# Substitutions in a nanobody directed at a *Planosporangium* monooxygenase

## Binding surface and starting design

The binder, a nanobody (VHH), covered a patch of helix, loop and strand on the antibiotic biosynthesis monooxygenase of *Planosporangium mesophilum*. Every structure and binding outcome described here was computed rather than measured.

Target sequence: MTGVTTPTGRDHDLLTIIAALRAKPGKEQQLRQAAEAVVEPTRHEEGCIAYHLHQAIDDPTVFYFYENWAGPEALDAHMKTPHFQNFVATANDLLAGPIDIQRLRRIT

Starting nanobody: EVQLVESGGGLVQAGGSLRLSCAASGSIPSIDIMGWYRQAPGKQRVVVASILYGIPLFYSNSVKGRFTISRDNAKNTVYLQMNSLKPEDTAVYYCWLKDSLNRQYWGQGTQVTVSS

A model of the two together, with the target as the first chain:
Amino acid sequence: MTGVTTPTGRDHDLLTIIAALRAKPGKEQQLRQAAEAVVEPTRHEEGCIAYHLHQAIDDPTVFYFYENWAGPEALDAHMKTPHFQNFVATANDLLAGPIDIQRLRRIT
Amino acid sequence: EVQLVESGGGLVQAGGSLRLSCAASGSIPSIDIMGWYRQAPGKQRVVVASILYGIPLFYSNSVKGRFTISRDNAKNTVYLQMNSLKPEDTAVYYCWLKDSLNRQYWGQGTQVTVSS
């Protein structure tokens, strides 16, 4: 069980990521499998507050990661992990285009 | 404000190599992702390759195995090493960057022409 503090003062320093992935037609299940495999190792990283994989309800080729990180240093460390690098290597042949990454600051 | 300056384009014979460079300068809060797009005559601008924090994220199928994207984080410079060039690679190549505020920036483009 992570020791995530209640939302006081630190909510404004939280780094939220929404990453959108689009699979090539016919590669949806393979992309889902690769993306699922990165979730558990990522949740064990110091500085990972939330890490959730979603599939769009109306488009089975589209997936989203919703992520909360303690700060940009935690995200940088995540990008250097073997599990993230393995995911990127696997996903290149499965993606229809580049991953779209949005960085957000939570307001509420 | 971020400014992108491409270099390294030119005319080359099929089978040859070119190395494109793109330097990012200006007031950069942080660089998220960098990459290369290209636009062939009469065609839409399409992604060639992208890189995040020095880790290549994507290569289009038409260039995979022939092109290599890399980044020098100290210089905020992204490179595209283009080997085994084909006439189909003829295009204007654009450097592209997205910053931590989700703003996108494009270079002016550099012409690559591959003669058969």

Residues are numbered sequentially along each chain, not by an antibody scheme. In the starting model, CDR2 lay across the target's helical residues Met79, Val88 and Asn92 and its Ala96–Pro98 loop. CDR1 and CDR3 met the strand from Asp100 to Arg103, while the framework reached Lys24, Asp93 and Pro98. Each trial was built on the running best, initially the starting design, and compared with it.

## Trial 1: F58M + S100G

Binder Phe58 in CDR2 rested on target Ala96, Gly97 and Pro98, and Ser100 in CDR3 lay against target Arg103. Replacing both reduced predicted binding, and the pair was discarded. No reliable pose emerged. Methionine lacks a flat ring and glycine loosens the backbone, so either could have been responsible.

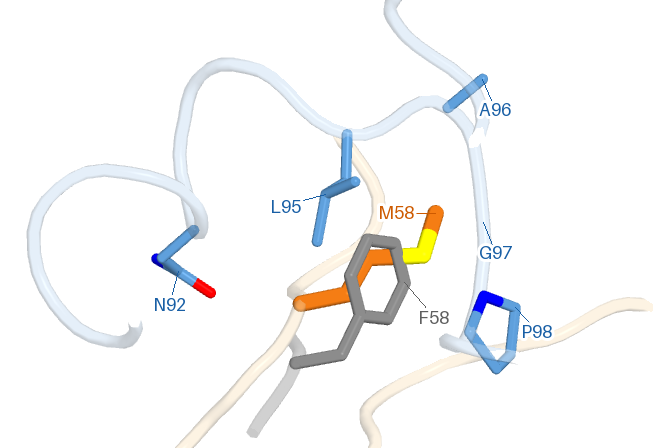
F58M is shown by the target's Asn92 and Leu95–Pro98, with the old side chain gray, the new one orange and target residues blue. Dashes in these pictures mark polar contacts in a single prediction; the description keeps to bonds found in a majority of the models.

## Trial 2: Y59F + N102E

The backbone of binder Tyr59 (CDR2) hydrogen-bonded to target Asn92, while Asn102 (CDR3) both hydrogen-bonded to and leaned on target Gln102. The variant was inferior by the score and was dropped. Its placement was uncertain. Phenylalanine could keep a backbone bond, so the longer, charged glutamate was a plausible but unproven cause.

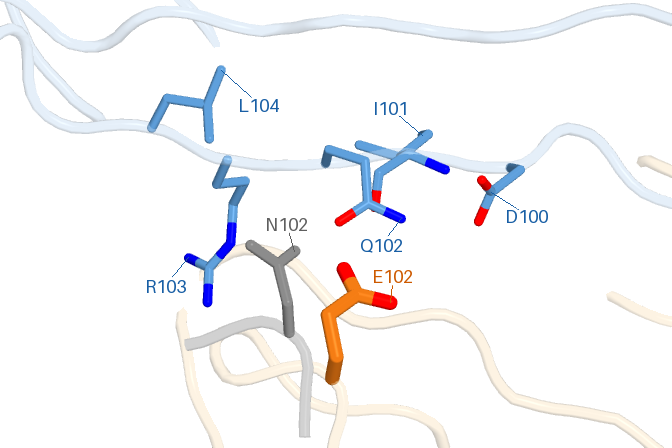
N102E is shown beside the target's Asp100–Leu104.

## Trial 3: S100T

Binder Ser100 touched target Arg103. With threonine there, predicted binding was essentially unchanged, and the starting design was kept. Threonine made the same contact, its extra methyl group apparently tolerated.

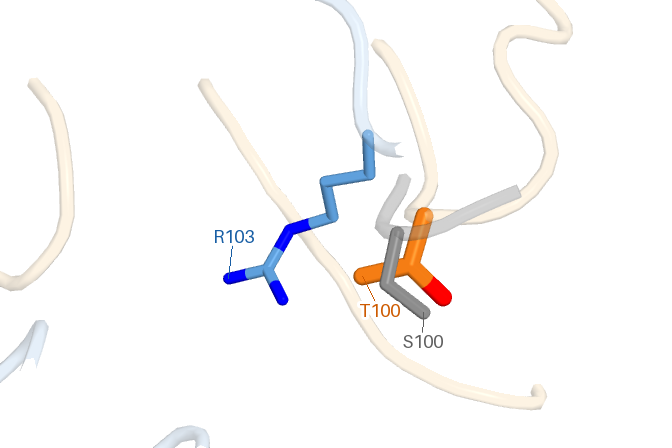
S100T is shown next to target Arg103.

## Trial 4: L52M + F58L

In CDR2, Leu52 contacted target Met79 and Phe58 covered the target's Ala96–Pro98 loop. Predicted affinity decreased, so neither substitution was retained. The complex could not be modelled with confidence. Both replacements were hydrophobic, suggesting that shape also mattered at one or both sites.

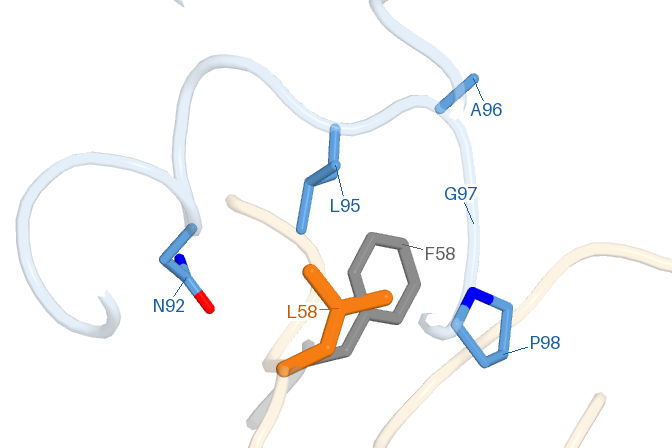
F58L is shown with the target's Asn92 and Leu95–Pro98.

## Trial 5: L52I

Here binder Leu52, which lay on target Met79, was changed alone. Predicted affinity held about level, and the substitution was not adopted. Isoleucine still reached Met79, as might be expected of a hydrophobic side chain of equal size.

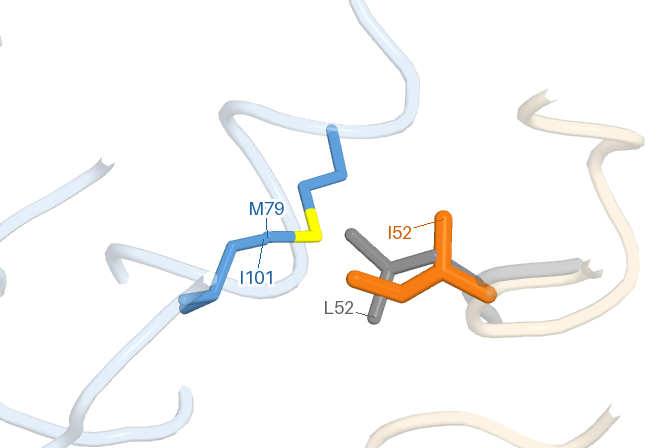
L52I is shown near target Met79 and Ile101.

## Trial 6: Y53H

Binder Tyr53 in CDR2 sat against target Met79 and hydrogen-bonded to Arg103. The histidine variant was comparable by the score, leaving the running best in place. His53 only grazed target Asp76 and Met79, so the tyrosine's contacts probably contributed little at this stage.

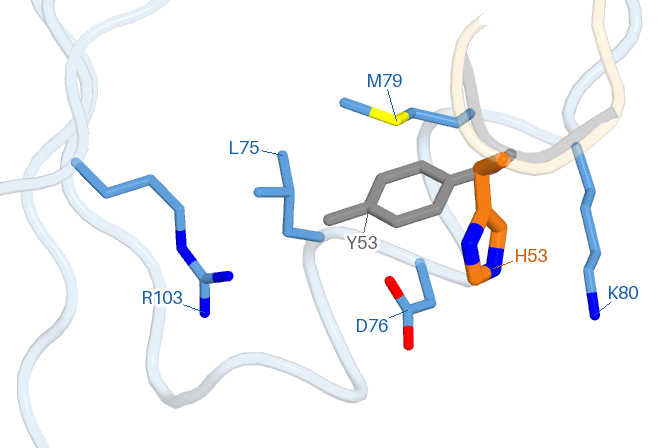
Y53H is shown among target Leu75, Asp76, Met79, Lys80 and Arg103.

## Trial 7: S30G

Binder Ser30 in CDR1 only brushed target Arg103. Predicted binding was about the same with glycine, which was not carried forward. Gly30 had no persistent contact. Binder Ile31 gained a backbone hydrogen bond to Arg103, and Tyr53 reached target Leu75. These gains may have been offset by the loss of binder Asp32 packing and the Tyr53 hydrogen bond at Arg103, and of the bond from binder Lys98 to target Ile101.

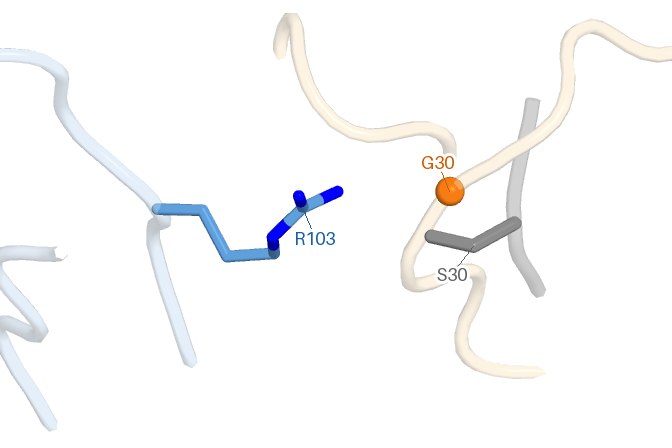
S30G is shown with target Arg103.

## Trial 8: F58Q

Binder Phe58, lying over target Ala96–Pro98, was the only residue replaced. The variant was expected to be a weaker binder and was rejected. No dependable pose was found. A flexible, polar side chain probably could not substitute for an aromatic face against glycine and proline.

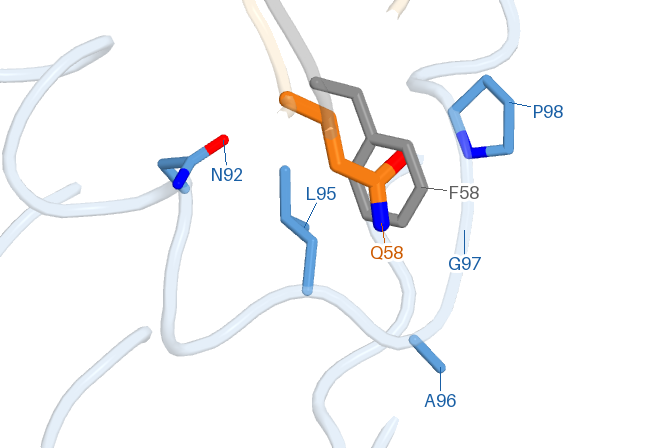
F58Q is shown alongside the target's Asn92 and Leu95–Pro98.

## Trial 9: L57F

Binder Leu57 in CDR2 touched only target Val88. Predicted affinity increased greatly, and L57F became the running best. Phe57 contacted target Val88, Leu95 and Ile99, apparently filling a hydrophobic recess between helix and loop that leucine had only edged. Binder Asn102 gained packing on target Arg103, while Asp32 lost its own there and Leu52 left target Met79.

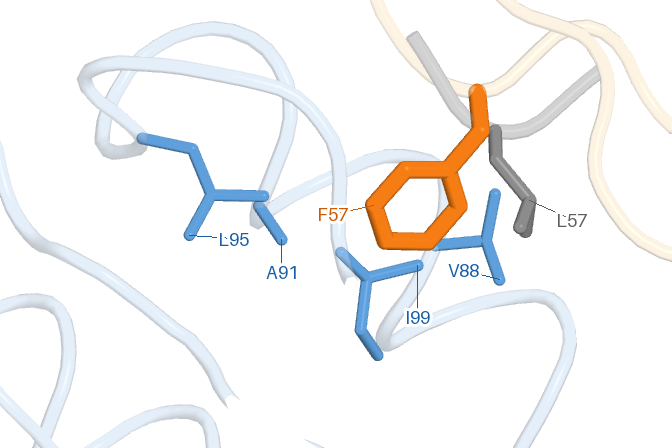
L57F is shown amid target Val88, Ala91, Leu95 and Ile99.

## Trial 10: F58W + S100T

Binder Phe58 now spanned target Leu95–Pro98, and Ser100 still met Arg103. The variant was superior by the score, and both substitutions entered the running best. Trp58 kept the loop contacts, added target Asn92 and hydrogen-bonded to the Leu95 backbone, while Thr100 stayed on Arg103. Binder Ser50 also reached target Pro98, and Tyr53 reached Leu75. Because S100T had been neutral in the starting design, the likelier contributor was tryptophan, with its broader ring and NH donor.

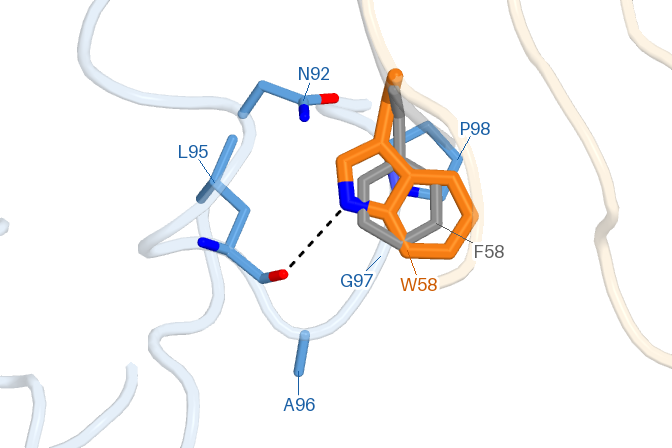
F58W is shown against the target's Asn92 and Leu95–Pro98.

## Trial 11: I33M + W58N

Binder Ile33 in CDR1 contacted target Asp100 and Ile101. Trp58 covered target Asn92 and Leu95–Pro98 and bonded to the Leu95 backbone. Predicted binding was sharply reduced, and the pair was abandoned. The model gave no trustworthy placement. Every non-aromatic residue tried at position 58 had accompanied such a result, although I33M may have contributed here.

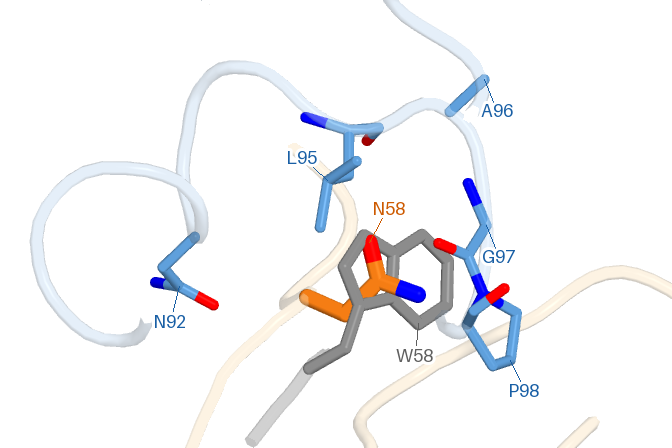
W58N is shown near the target's Asn92 and Leu95–Pro98.

## Trial 12: I33L + F57H

Binder Ile33 lay on target Asp100 and Ile101, and Phe57 on Val88, Leu95 and Ile99. This variant was expected to be a stronger binder and became the running best. Leu33 retained only Asp100. His57 contacted target Pro98 and Ile99 and hydrogen-bonded to the Ile99 backbone. A ring that can also pair with exposed backbone may suit this site, but the two substitutions were not tested separately.

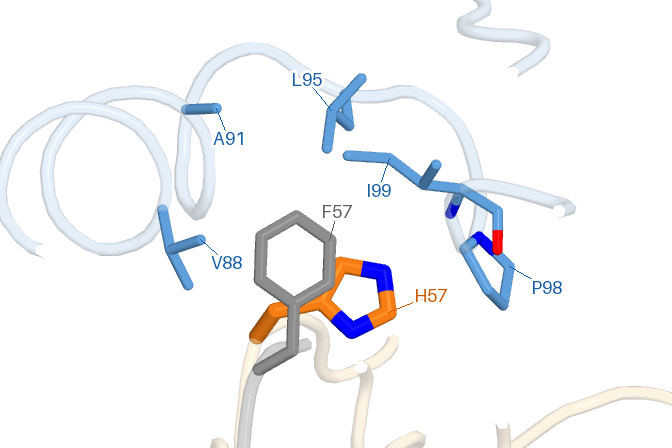
F57H is shown with target Val88, Ala91, Leu95, Pro98 and Ile99.

## Trial 13: L52F + N102S

Binder Leu52 had by now settled on target Ile99 and Ile101. Asn102 rested on target Gln102 and Arg103 and bonded to the Arg103 backbone. Predicted affinity decreased steeply, and the running best stood. Phe52 touched target Met79, Phe84 and Ile101 but not Ile99, and Ser102 made only a hydrogen bond to Gln102. Binder Ile31 gained Ile101 and Arg103, but Leu33 lost Asp100 and Tyr53 lost Phe84 and Ile101. Crowding by the new ring, a weaker hold on the strand, or both could account for this.

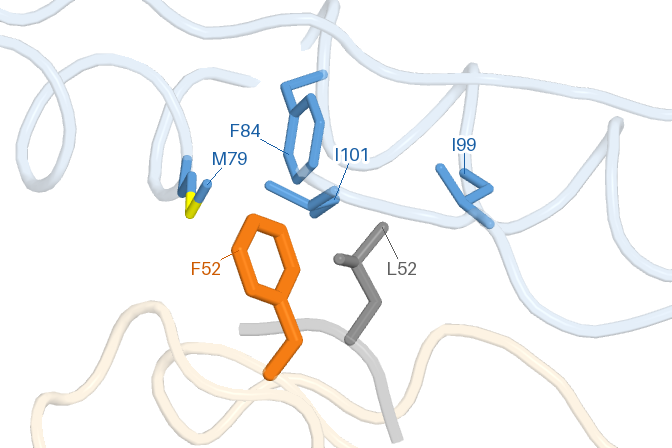
L52F is shown among target Met79, Phe84, Ile99 and Ile101.

## Trial 14: D32T + K98M

Binder Asp32 (CDR1) formed a salt bridge with target Arg103. Lys98 (CDR3) formed another with target Asp100 and bonded to the Ile101 backbone. The variant was far inferior by the score and was discarded. Thr32 rested on Ile101, while Met98 made no lasting contact. Binder Leu33, Leu52 and Tyr53 lost target Asp100, Ile99 and Phe84, respectively. Removing both charges probably loosened the grip on the strand, though their separate shares were unknown.

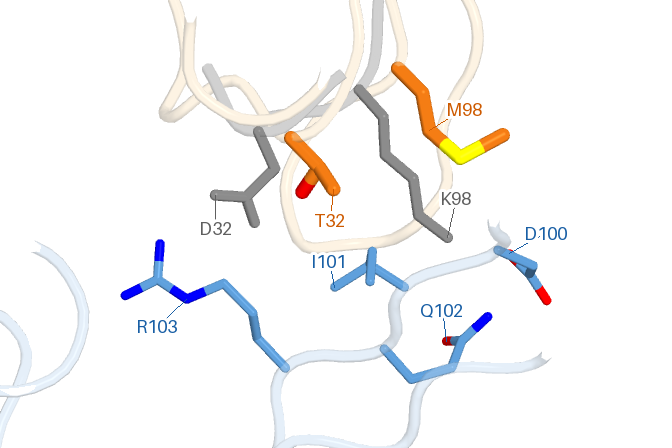
D32T and K98M are shown along the target's Asp100–Arg103.

## Trial 15: Y53V

Binder Tyr53 now lay among target Leu75, Met79, Phe84 and Ile101. Valine reduced predicted binding and was not kept. It reached only Met79, and binder Leu33 and Leu52 lost target Asp100 and Ile99. Valine was probably too short for this hydrophobic patch, which tyrosine occupied more fully than when histidine had been tolerated.

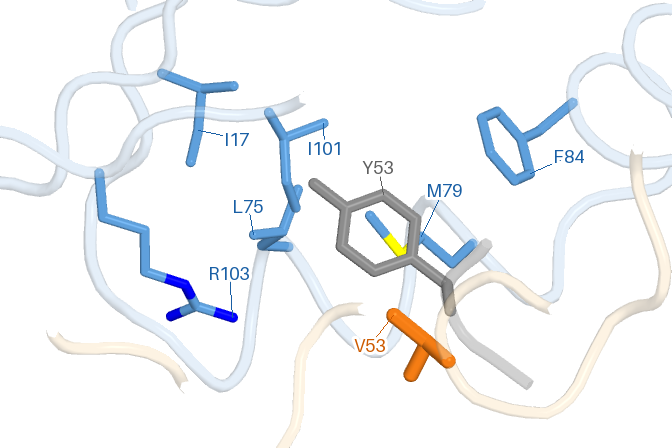
Y53V is shown with target Ile17, Leu75, Met79, Phe84, Ile101 and Arg103.

## Trial 16: L52Y

Binder Leu52 contacted target Ile99 and Ile101. The tyrosine variant was expected to be a much weaker binder and was set aside. Tyr52 touched Met79 and Ile101. Binder Asp32 gained packing on target Arg103 and Ile55 on Met79, but Leu33 lost Asp100 and Tyr53 lost Leu75 and Phe84. As with phenylalanine, a bulky ring appeared to displace the neighbouring Tyr53.

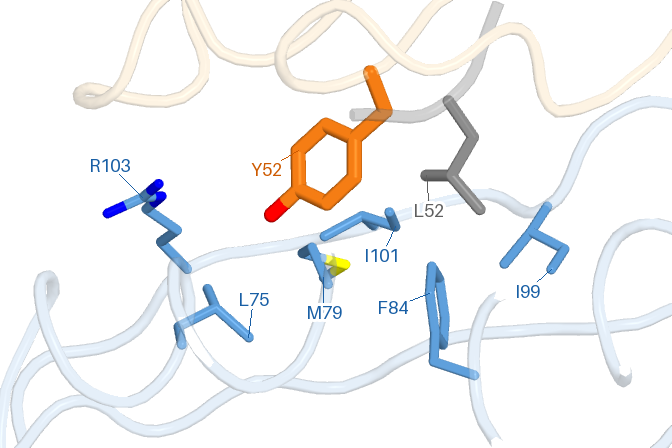
L52Y is shown amid target Leu75, Met79, Phe84, Ile99, Ile101 and Arg103.

## Trial 17: D32Y

Binder Asp32, the salt-bridge partner of target Arg103, was replaced alone. Predicted affinity decreased markedly, and the running best was retained. Tyr32 lay on target Ile101 and Arg103 and bonded to the Ile101 backbone, while binder Leu33, Leu52 and Tyr53 again lost Asp100, Ile99 and Phe84. The new contacts apparently did not compensate for these losses and the missing charge pair.

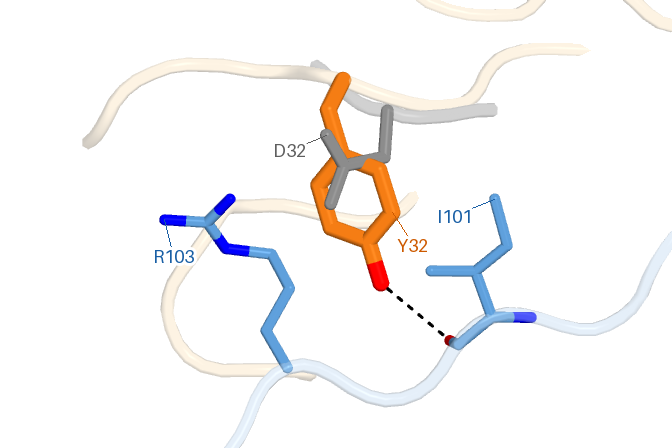
D32Y is shown beside target Ile101 and Arg103.

## Final design

The best design came from trial 12 and differed from the start by I33L + L57H + F58W + S100T. Its predicted binding was greatly improved over the start, and its interface was modelled with confidence.

Final nanobody: EVQLVESGGGLVQAGGSLRLSCAASGSIPSIDLMGWYRQAPGKQRVVVASILYGIPHWYSNSVKGRFTISRDNAKNTVYLQMNSLKPEDTAVYYCWLKDTLNRQYWGQGTQVTVSS

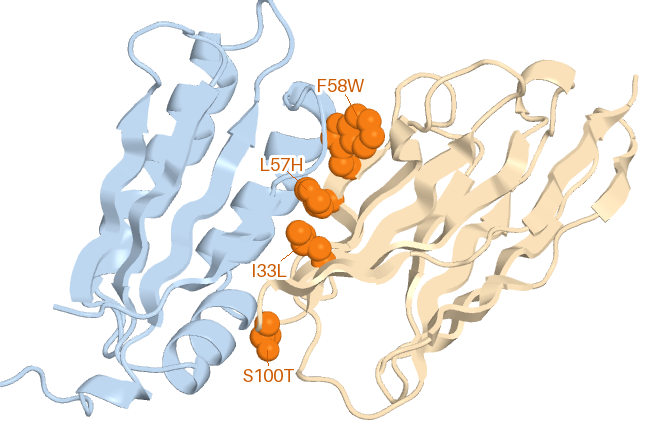
The whole final complex is shown with the target pale blue, the binder pale orange and the side chains that differ from the start as orange spheres.

## What the predictions favor on this target

The predictions favored aromatic rings at binder positions 57 and 58, against the target's Leu95–Ile99 loop. The best design used histidine and tryptophan, each hydrogen-bonded to the loop backbone. Next to them, leucine at 52 covered target Ile99 and Ile101, and a large ring at 53 spanned Leu75, Met79, Phe84 and Ile101.

Along the strand, the models favored complementary charges, with binder Asp32 facing target Arg103 and binder Lys98 facing target Asp100, although Lys98 was never changed alone. Serine or threonine served at binder position 100, and both replacements of Asn102 occurred in inferior pairs. The framework links from Asn61 to target Lys24 and from Lys64 to target Asp93 were not tested.

The predictions argued against non-aromatic residues at 58, bulky rings at 52, a short side chain at 53 and loss of the acid at 32, even when the replacement made new contacts of its own.